# A nanobody on the helical face of a carrier domain

## The target surface and the starting interface

The target was a carrier domain-containing protein from Actinomycetes, a member of a family that ferries chemical intermediates between enzymes. Its chosen site posed a mixed chemical problem. Val46, Tyr47, Leu49 and Ile50 formed a largely nonpolar ridge on one helix, while Glu26, Asp54, Glu56, Asp57 and Glu64 placed negative charge around it. A binder therefore had to bury greasy side chains in the middle and answer acids at the rim.

Target sequence: MNSPGPTSPVTGLRDWLRERVAHYAERDPGSIDPAARLTAYGLDSVYALILCGDLEDHTGIVLEPTVVWDHPTIDGLAAHIEGLAARTGSPGDAR

The starting binder was a nanobody, a single antibody domain that makes most of its contacts through three loops, CDR1 to CDR3. Its residues are numbered sequentially along the chain, not by an antibody scheme.

Starting nanobody sequence: QVQLQESGGGLVQAGGSLKLSCTASGLISSIDYMGWFRQIARKKREFVASIRLSNGKINYLDSVKGRFIISRDDAKNTLYLQMNSLKPEDTAVYYCAAFRAPSFSGSRKLEDYWGQGTQVTVSS

This is the structural model for those sequences.
Amino acid sequence: MNSPGPTSPVTGLRDWLRERVAHYAERDPGSIDPAARLTAYGLDSVYALILCGDLEDHTGIVLEPTVVWDHPTIDGLAAHIEGLAARTGSPGDAR
Amino acid sequence: QVQLQESGGGLVQAGGSLKLSCTASGLISSIDYMGWFRQIARKKREFVASIRLSNGKINYLDSVKGRFIISRDDAKNTLYLQMNSLKPEDTAVYYCAAFRAPSFSGSRKLEDYWGQGTQVTVSS
Repeated sequence: MNSPGPTSPVTGLRDWLRERVAHYAERDPGSIDPAARLTAYGLDSVYALILCGDLEDHTGIVLEPTVVWDHPTIDGLAAHIEGLAARTGSPGDAR
Repeated sequence: QVQLQESGGGLVQAGGSLKLSCTASGLISSIDYMGWFRQIARKKREFVASIRLSNGKINYLDSVKGRFIISRDDAKNTLYLQMNSLKPEDTAVYYCAAFRAPSFSGSRKLEDYWGQGTQVTVSS
């Protein structure tokens, strides 16, 4: 098994999240600290819902709407979703 | 530019049911999400349930799953929340909300619209 896995739904997820958060916060992506709480950028519960929807669209993974509150940093949220993707492991991704 | 009007709140005993309604008017064709939030005394508003209008996808707060049912009647532009098996901890002001998501490729900011709120009180 030496395929690189280019179809992984979570490839580059931290960078993707940084771009999304930067867009919603009206900041440059380089200014977004992936360890900071999203509320530090003014992203409240409404943005949490919208971000959850964006993540579902991007990854194809069904997420609980509380996922952003439970994992309120880019790093924590990405790690959680990566864990979900690994737990549901799709045989189709081996192609 | 979107007005939301809630109704259906009231006082009910624990184990009882209520059905909330939210009628939307104005520029509603551009709304991406509708949902219900609640505010327990002096706490931040918390998410309860939502529908994403583009695909009908429904989400619930875990503590209300199986007890609350969100639905909509598109012909009446009305969002509903059927609340069953109510508990005293469900006591809150319930708000209907509608959101137009920010444009990812443009400069449109989030547009969020809120109703006035309707009180739900669950007595033991």

In the starting model, the nanobody's Tyr33, Phe99, Ala101, Pro102 and Leu110 covered the ridge. Its Arg52, Lys57, Lys65 and Lys109 formed salt bridges with target Asp57, Glu56, Glu64 and Glu26. All structures and all changes in binding described here were computed; none was tested at the bench. Each variant was compared with the best design so far, and its substitutions were kept only if it became the new best.

## The Pro65 edge and the Val46–Tyr47 patch

The first variant carried arginine in place of Asn59 in CDR2 and phenylalanine in place of Leu110 in CDR3. It was predicted to weaken binding, and the starting design was kept. Asn59 had rested against target Pro65, and Leu110 against Val46 and Tyr47. The new model was too uncertain to show what replaced these contacts, and the two effects could not be separated.

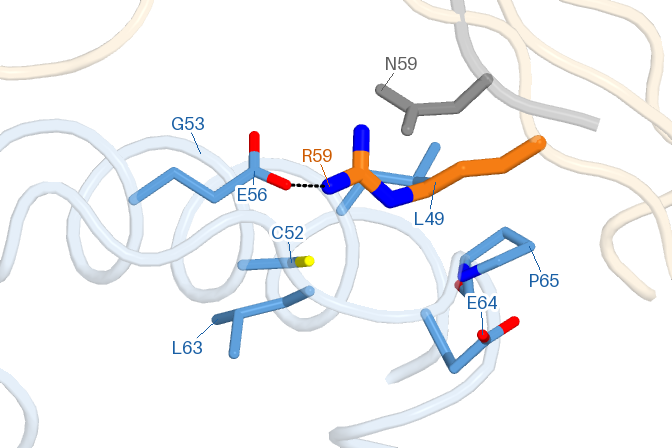
Arginine in place of Asn59, with the old side chain in gray, the new one in orange and target residues including Glu56, Glu64 and Pro65 in blue. Here and below, any dashes link polar atoms that lie close in one sampled model; the text follows the consensus of the predictions, so the two can differ.

The next substitution was glycine in place of Ser50 in CDR2. Computed binding went down, so Ser50 stayed. The serine had touched target Leu49. Glycine has no side chain with which to make that contact, which may account for the loss, although the variant's own pose could not be trusted.

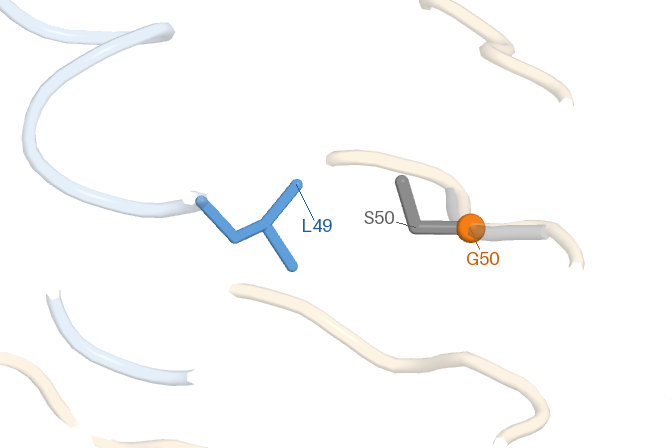
Glycine in place of Ser50, laid onto the earlier design's pose, with target Leu49.

Tyrosine in place of Leu110 was then tried alone. Predicted affinity fell, and leucine was retained. Leu110 had covered the nonpolar parts of Val46 and Tyr47; tyrosine is bulkier and carries a polar hydroxyl, so it may have suited that patch less well. No reliable contacts were available to test the idea.

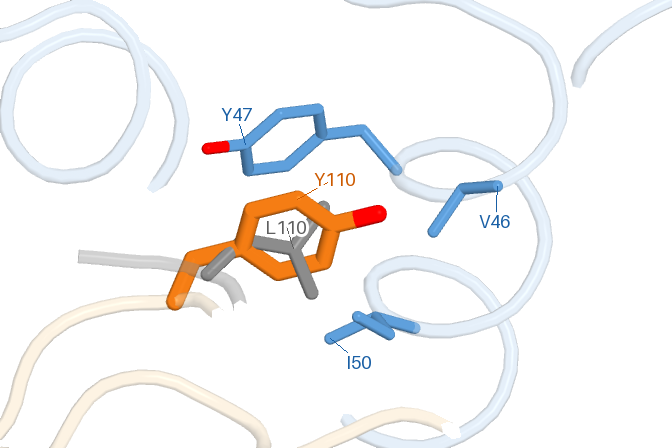
Tyrosine in place of Leu110, laid onto the earlier design's pose, with target Val46, Tyr47 and Ile50.

## Asp57 and the Leu49–Ile50 ridge

Glutamine in place of Arg52, in CDR2, was predicted to weaken binding and was not carried forward. Arg52 had formed a salt bridge with target Asp57. Glutamine is polar but uncharged and cannot replace that ionic pairing, a likely reason for the loss even though the new interface was not clearly resolved.

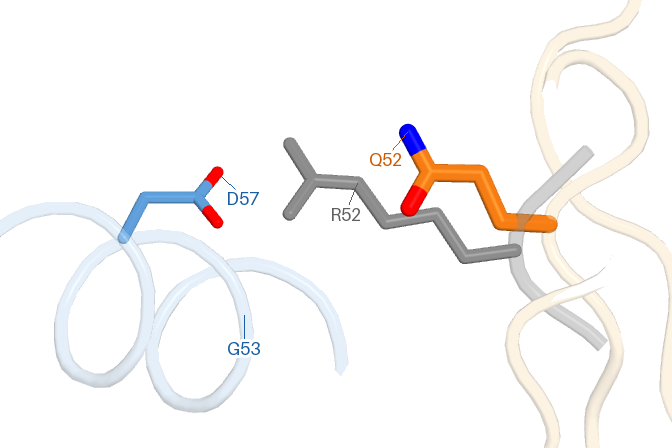
Glutamine in place of Arg52, with target Gly53 and Asp57.

In CDR1, phenylalanine in place of Tyr33 brought another predicted loss, and the tyrosine was restored. Tyr33 had lain against Leu49 and Ile50. Phenylalanine keeps the aromatic ring and removes only the hydroxyl, which suggests that the polar group mattered. The recorded contacts, however, assigned it no partner, and the variant's pose was unclear.

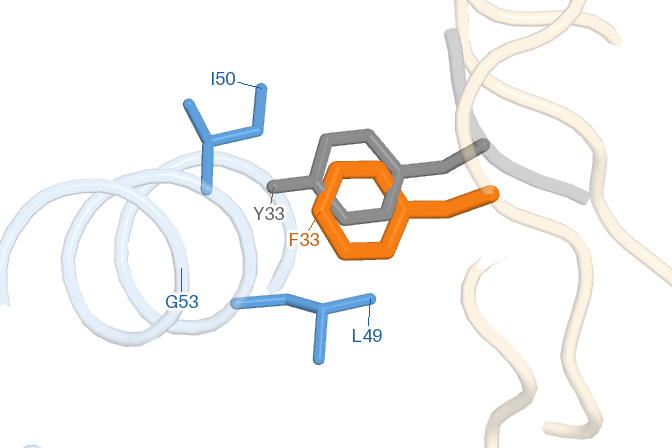
Phenylalanine in place of Tyr33, with target Leu49, Ile50 and Gly53.

## CDR3 from His23 to Glu26

One variant combined glycine in place of Ser103 with threonine in place of Leu110. Computed binding went down, and neither substitution was kept. The backbone of Ser103 had hydrogen-bonded to target His23, while Leu110 covered Val46 and Tyr47. Threonine is smaller and more polar than leucine, a plausible handicap on that patch, but the pair left the individual contributions unknown and the model gave no dependable contacts.

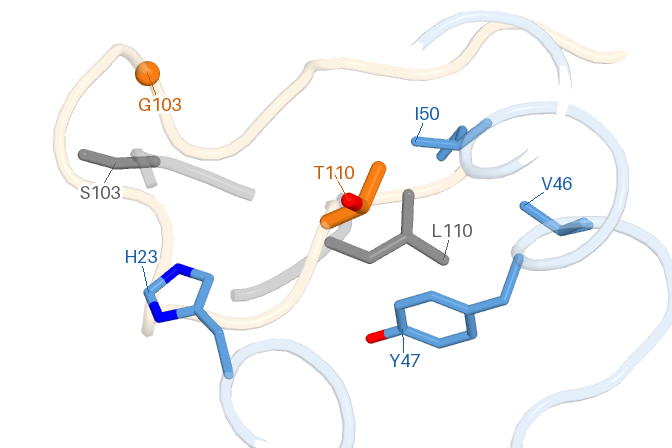
Glycine in place of Ser103 and threonine in place of Leu110, laid onto the earlier design's pose, with target His23, Val46 and Tyr47.

Tryptophan in place of Phe99 was paired with asparagine in place of Lys109. The variant was predicted to bind less strongly, and both original residues remained. Phe99 had packed against Val46 and Leu49, and Lys109 had paired with Glu26. Asparagine has no charge to offer that acid, which may have contributed; the larger ring at position 99 could not be judged separately.

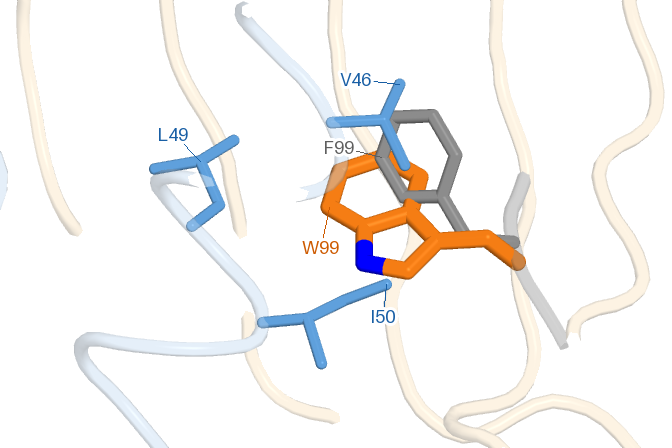
Tryptophan in place of Phe99, with target Val46, Leu49 and Ile50.

## Pro65, Tyr47 and the Glu56 corner

Glycine in place of Asn59 was predicted to strengthen binding, and this variant became the best design so far. Asn59 had packed against Pro65, whereas Gly59 hardly met it. The gain thus came with less contact, not more, and the modelled interface did not explain it.

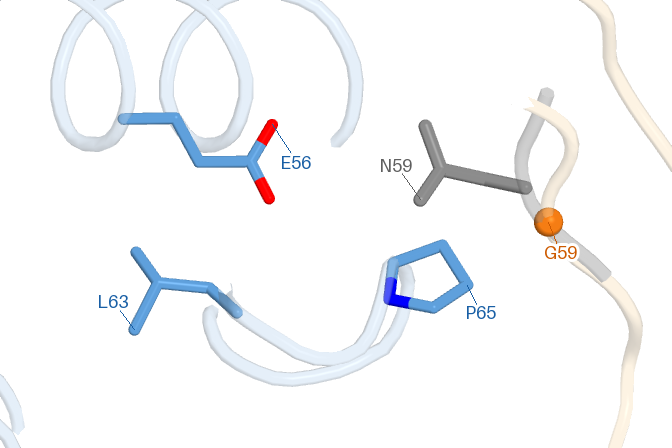
Glycine in place of Asn59, with target Glu56, Leu63 and Pro65.

On this new background, valine in place of Leu110 gave a predicted loss and was set aside. Val110 still covered Val46 and Tyr47, its backbone gained a hydrogen bond to Tyr47, and the binder's Arg108 newly touched His23 and Glu26. Valine is smaller than leucine and offers less nonpolar surface, which may have outweighed those additions.

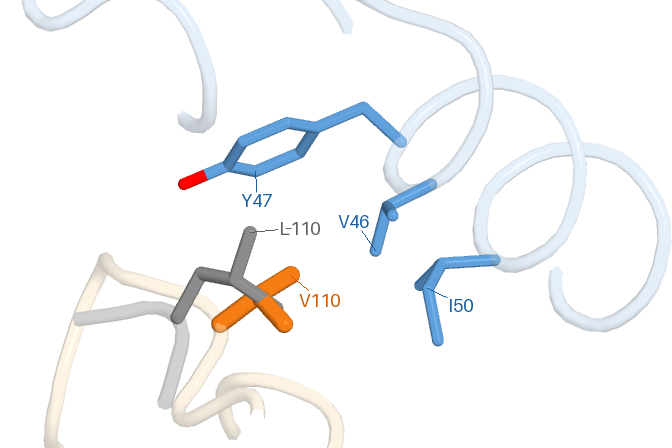
Valine in place of Leu110, with target Val46, Tyr47 and Ile50.

Phenylalanine in place of Lys57, in CDR2, also lowered predicted affinity, so the lysine was kept. Its side chain had formed a salt bridge with Glu56 and a hydrogen bond to the backbone of Leu63. Phe57 made only marginal contact with Glu56. An uncharged aromatic ring can replace neither interaction, the probable cause of the loss, although Leu110 gained contact with Ile50.

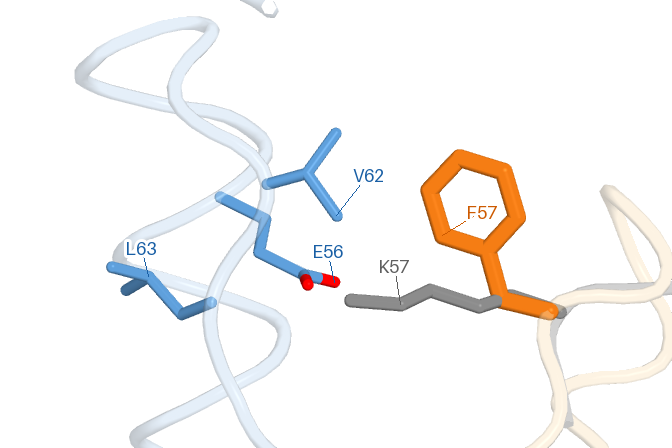
Phenylalanine in place of Lys57, with target Glu56, Val62 and Leu63.

## Ile50 and the outer part of CDR3

Leucine in place of Phe99 left computed binding essentially unchanged, and the best design so far kept its phenylalanine. Phe99 had packed on Val46 and Leu49; Leu99 reached only Val46, while Leu110 added contact with Ile50. One nonpolar contact may have offset the other.

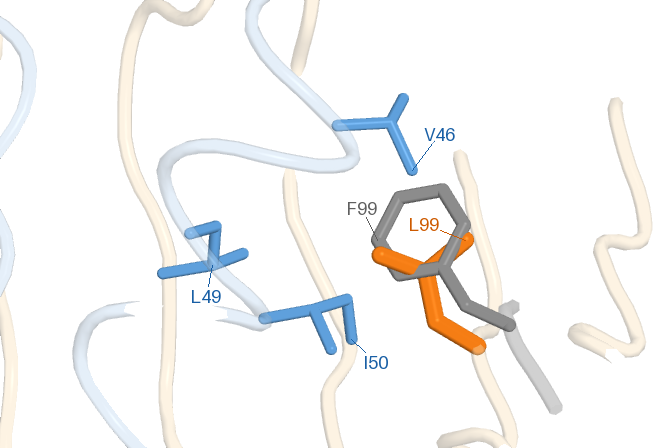
Leucine in place of Phe99, with target Val46, Leu49 and Ile50.

Arginine in place of Ser50 was joined by tyrosine in place of Phe104. Together they brought a large predicted loss, and both were discarded. Ser50 had touched Leu49; Phe104 had packed on Arg20 and His23, with its backbone hydrogen-bonded to His23. A long, charged arginine is poorly matched to nonpolar Leu49, one possible reason, but the pose was unreliable and the two changes remained entangled.

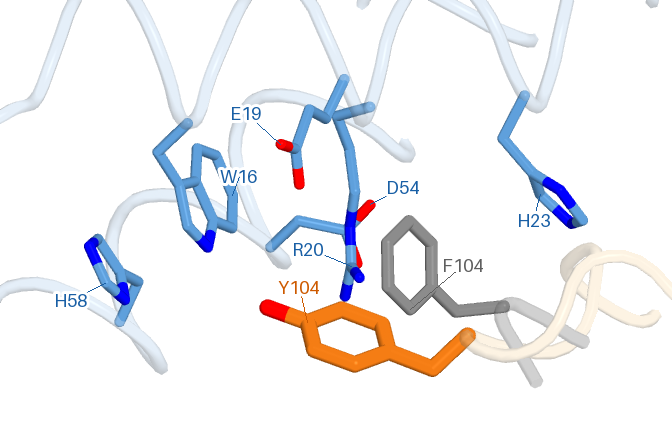
Tyrosine in place of Phe104, laid onto the earlier design's pose, with target Arg20, His23 and Asp54.

Glycine in place of Pro102 was predicted to weaken binding, and the proline stayed. Pro102 had packed on Tyr24, Tyr47 and Ile50, but Gly102 held no steady contact. Ala101 also lost Ile50, and Lys109 lost its salt bridge with Glu26, while Leu110 gained Ile50. Glycine is more flexible than proline, so the loop may have been held less firmly.

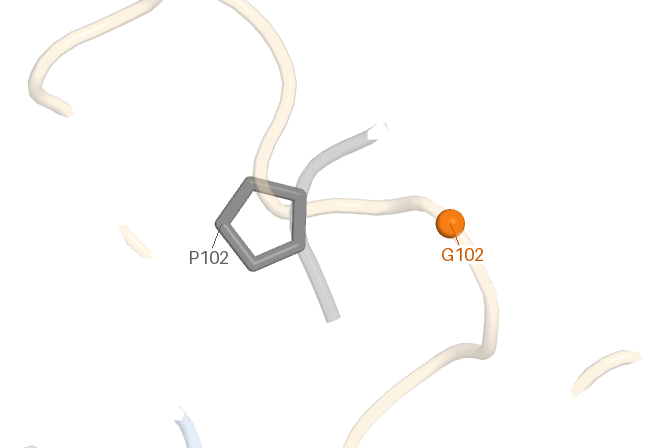
Glycine in place of Pro102, with the old binder laid onto the new pose and no target residue close enough to be drawn.

Glutamine in place of Ala101 was combined with methionine in place of Leu110. Computed binding fell, and neither change was retained. Gln101 still packed on Ile50 and its side chain added hydrogen bonds to the Ile50 backbone and to Asp54; Met110 kept Val46 and Tyr47 and also reached Ile50. These apparent gains did not explain the poorer prediction.

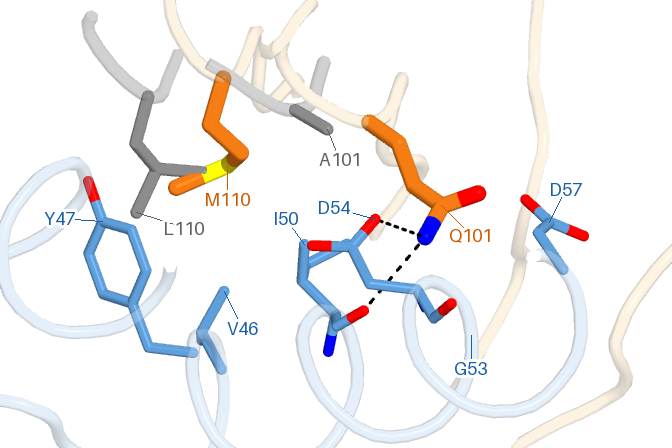
Glutamine in place of Ala101 and methionine in place of Leu110, with target Val46, Tyr47, Ile50 and Asp54.

Leucine in place of Phe104 accompanied proline in place of Ser107. The pair was predicted to strengthen binding, and both substitutions entered the best design so far. Phe104 had packed on Arg20 and His23 and made a backbone hydrogen bond to His23; Leu104 only grazed Arg20, His23 and Tyr24. Position 107 had no steady target contact before or after. Proline may have stiffened the loop, but the contacts neither showed this nor divided the credit.

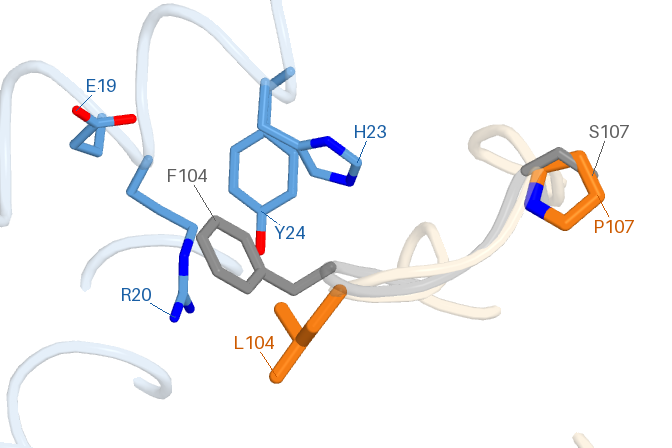
Leucine in place of Phe104 and proline in place of Ser107, with target Glu19, Arg20, His23 and Tyr24.

## The inner part of CDR3

Tyrosine in place of Leu110 was tried again on the updated background. It gave a predicted loss, and leucine remained. This time the contacts were legible: Tyr110 touched Asp44, Val46, Tyr47 and Ile50, its side chain hydrogen-bonded to Asp44, and its backbone hydrogen-bonded to Tyr47. Ser50 and Arg108 gained contacts too. Yet Phe99 lost Ile50 and Lys109 lost its salt bridge with Glu26, losses that may have outweighed the additions.

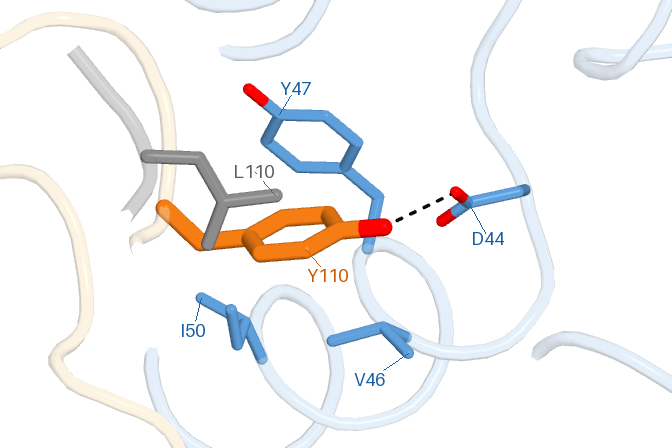
Tyrosine in place of Leu110, with target Asp44, Val46, Tyr47 and Ile50.

Leucine in place of Asp112 produced a large predicted gain and became part of the best design so far. Asp112 had made no steady contact with the target, whereas Leu112 packed on Val46. Replacing a charged side chain with a nonpolar one beside valine offers a simple likely reason. Phe37 also met Val46, Ser50 met Leu49, and the backbone of Leu104 hydrogen-bonded to Arg20, although Lys65 lost its salt bridge with Glu64.

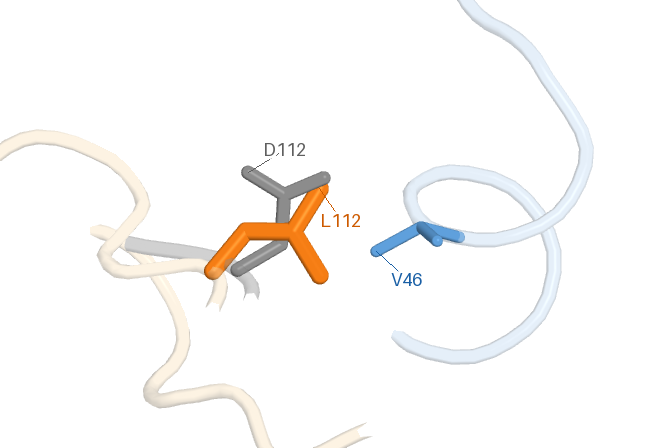
Leucine in place of Asp112, with target Val46.

Phenylalanine in place of Leu104, a return to the starting residue, was paired with tyrosine in place of Glu111. Predicted affinity fell sharply, and both were rejected. Leu104 had packed on Arg20 and hydrogen-bonded to it through its backbone; Phe104 packed on His23 instead. Position 111 had no steady contact in either model. Phe37 lost Val46 and Ser50 lost Leu49, so weaker nonpolar contact may have contributed, despite a regained Lys65–Glu64 salt bridge. The pair did not reveal which substitution was responsible.

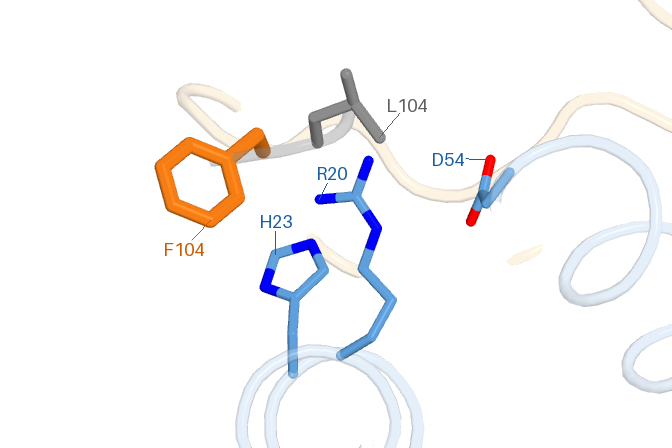
Phenylalanine in place of Leu104, with target Arg20, His23 and Asp54.

## Pro65 and Ile50 together

Threonine in place of Ile58, in CDR2, was tested with phenylalanine in place of Ala101. The variant was predicted to bind far less strongly, and neither substitution was carried forward. Ile58 had only brushed Pro65, but Ala101 had packed on Ile50. Phenylalanine is much larger than alanine and may not have fitted there; without a dependable pose or separate tests, that remained a conjecture.

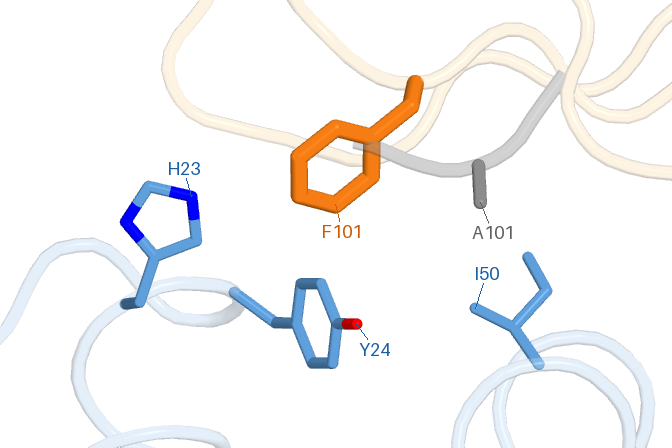
Phenylalanine in place of Ala101, with target His23, Tyr24 and Ile50.

## The final design

The best design overall combined glycine in place of Asn59, leucine in place of Phe104, proline in place of Ser107 and leucine in place of Asp112. Its computed binding was far stronger than that of the starting nanobody.

Final nanobody sequence: QVQLQESGGGLVQAGGSLKLSCTASGLISSIDYMGWFRQIARKKREFVASIRLSNGKIGYLDSVKGRFIISRDDAKNTLYLQMNSLKPEDTAVYYCAAFRAPSLSGPRKLELYWGQGTQVTVSS

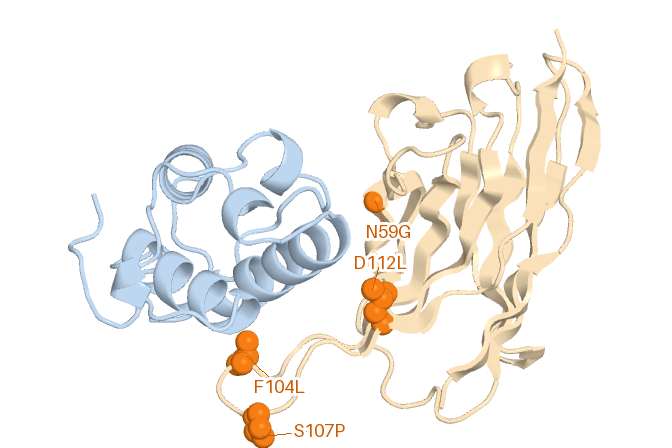
The whole final complex, with the target in pale blue, the binder in pale orange and the side chains that differ from the start as orange spheres.

## What this target asks of a binder

The predictions favored a nonpolar core over Val46, Tyr47, Leu49 and Ile50. At position 110, leucine outperformed valine and tyrosine in single substitutions; phenylalanine, threonine and methionine also lost, but only in pairs. At position 99, phenylalanine and leucine were about equal. Leucine at 112, where it met Val46, gave the clearest gain. Tyr33 and Pro102 were worth keeping, as was the small Ser50, which glycine could not replace. Ala101 also appeared best left small, though its larger replacements were tested only in company.

Around this core, the acidic rim called for positive charge: Arg52 toward Asp57 and Lys57 toward Glu56, each supported by a single substitution, and Lys109 toward Glu26, with less certainty. Lys65 seemed less critical, since its salt bridge was absent from the final interface.

Near Pro65, glycine at position 59 was favored, for reasons the contacts did not show. Leucine at 104 with proline at 107 was favored as a pair. The predictions advised against removing the rim's positive partners, and against judging a substitution by its added contacts alone: tyrosine at 110 gained several and still lost.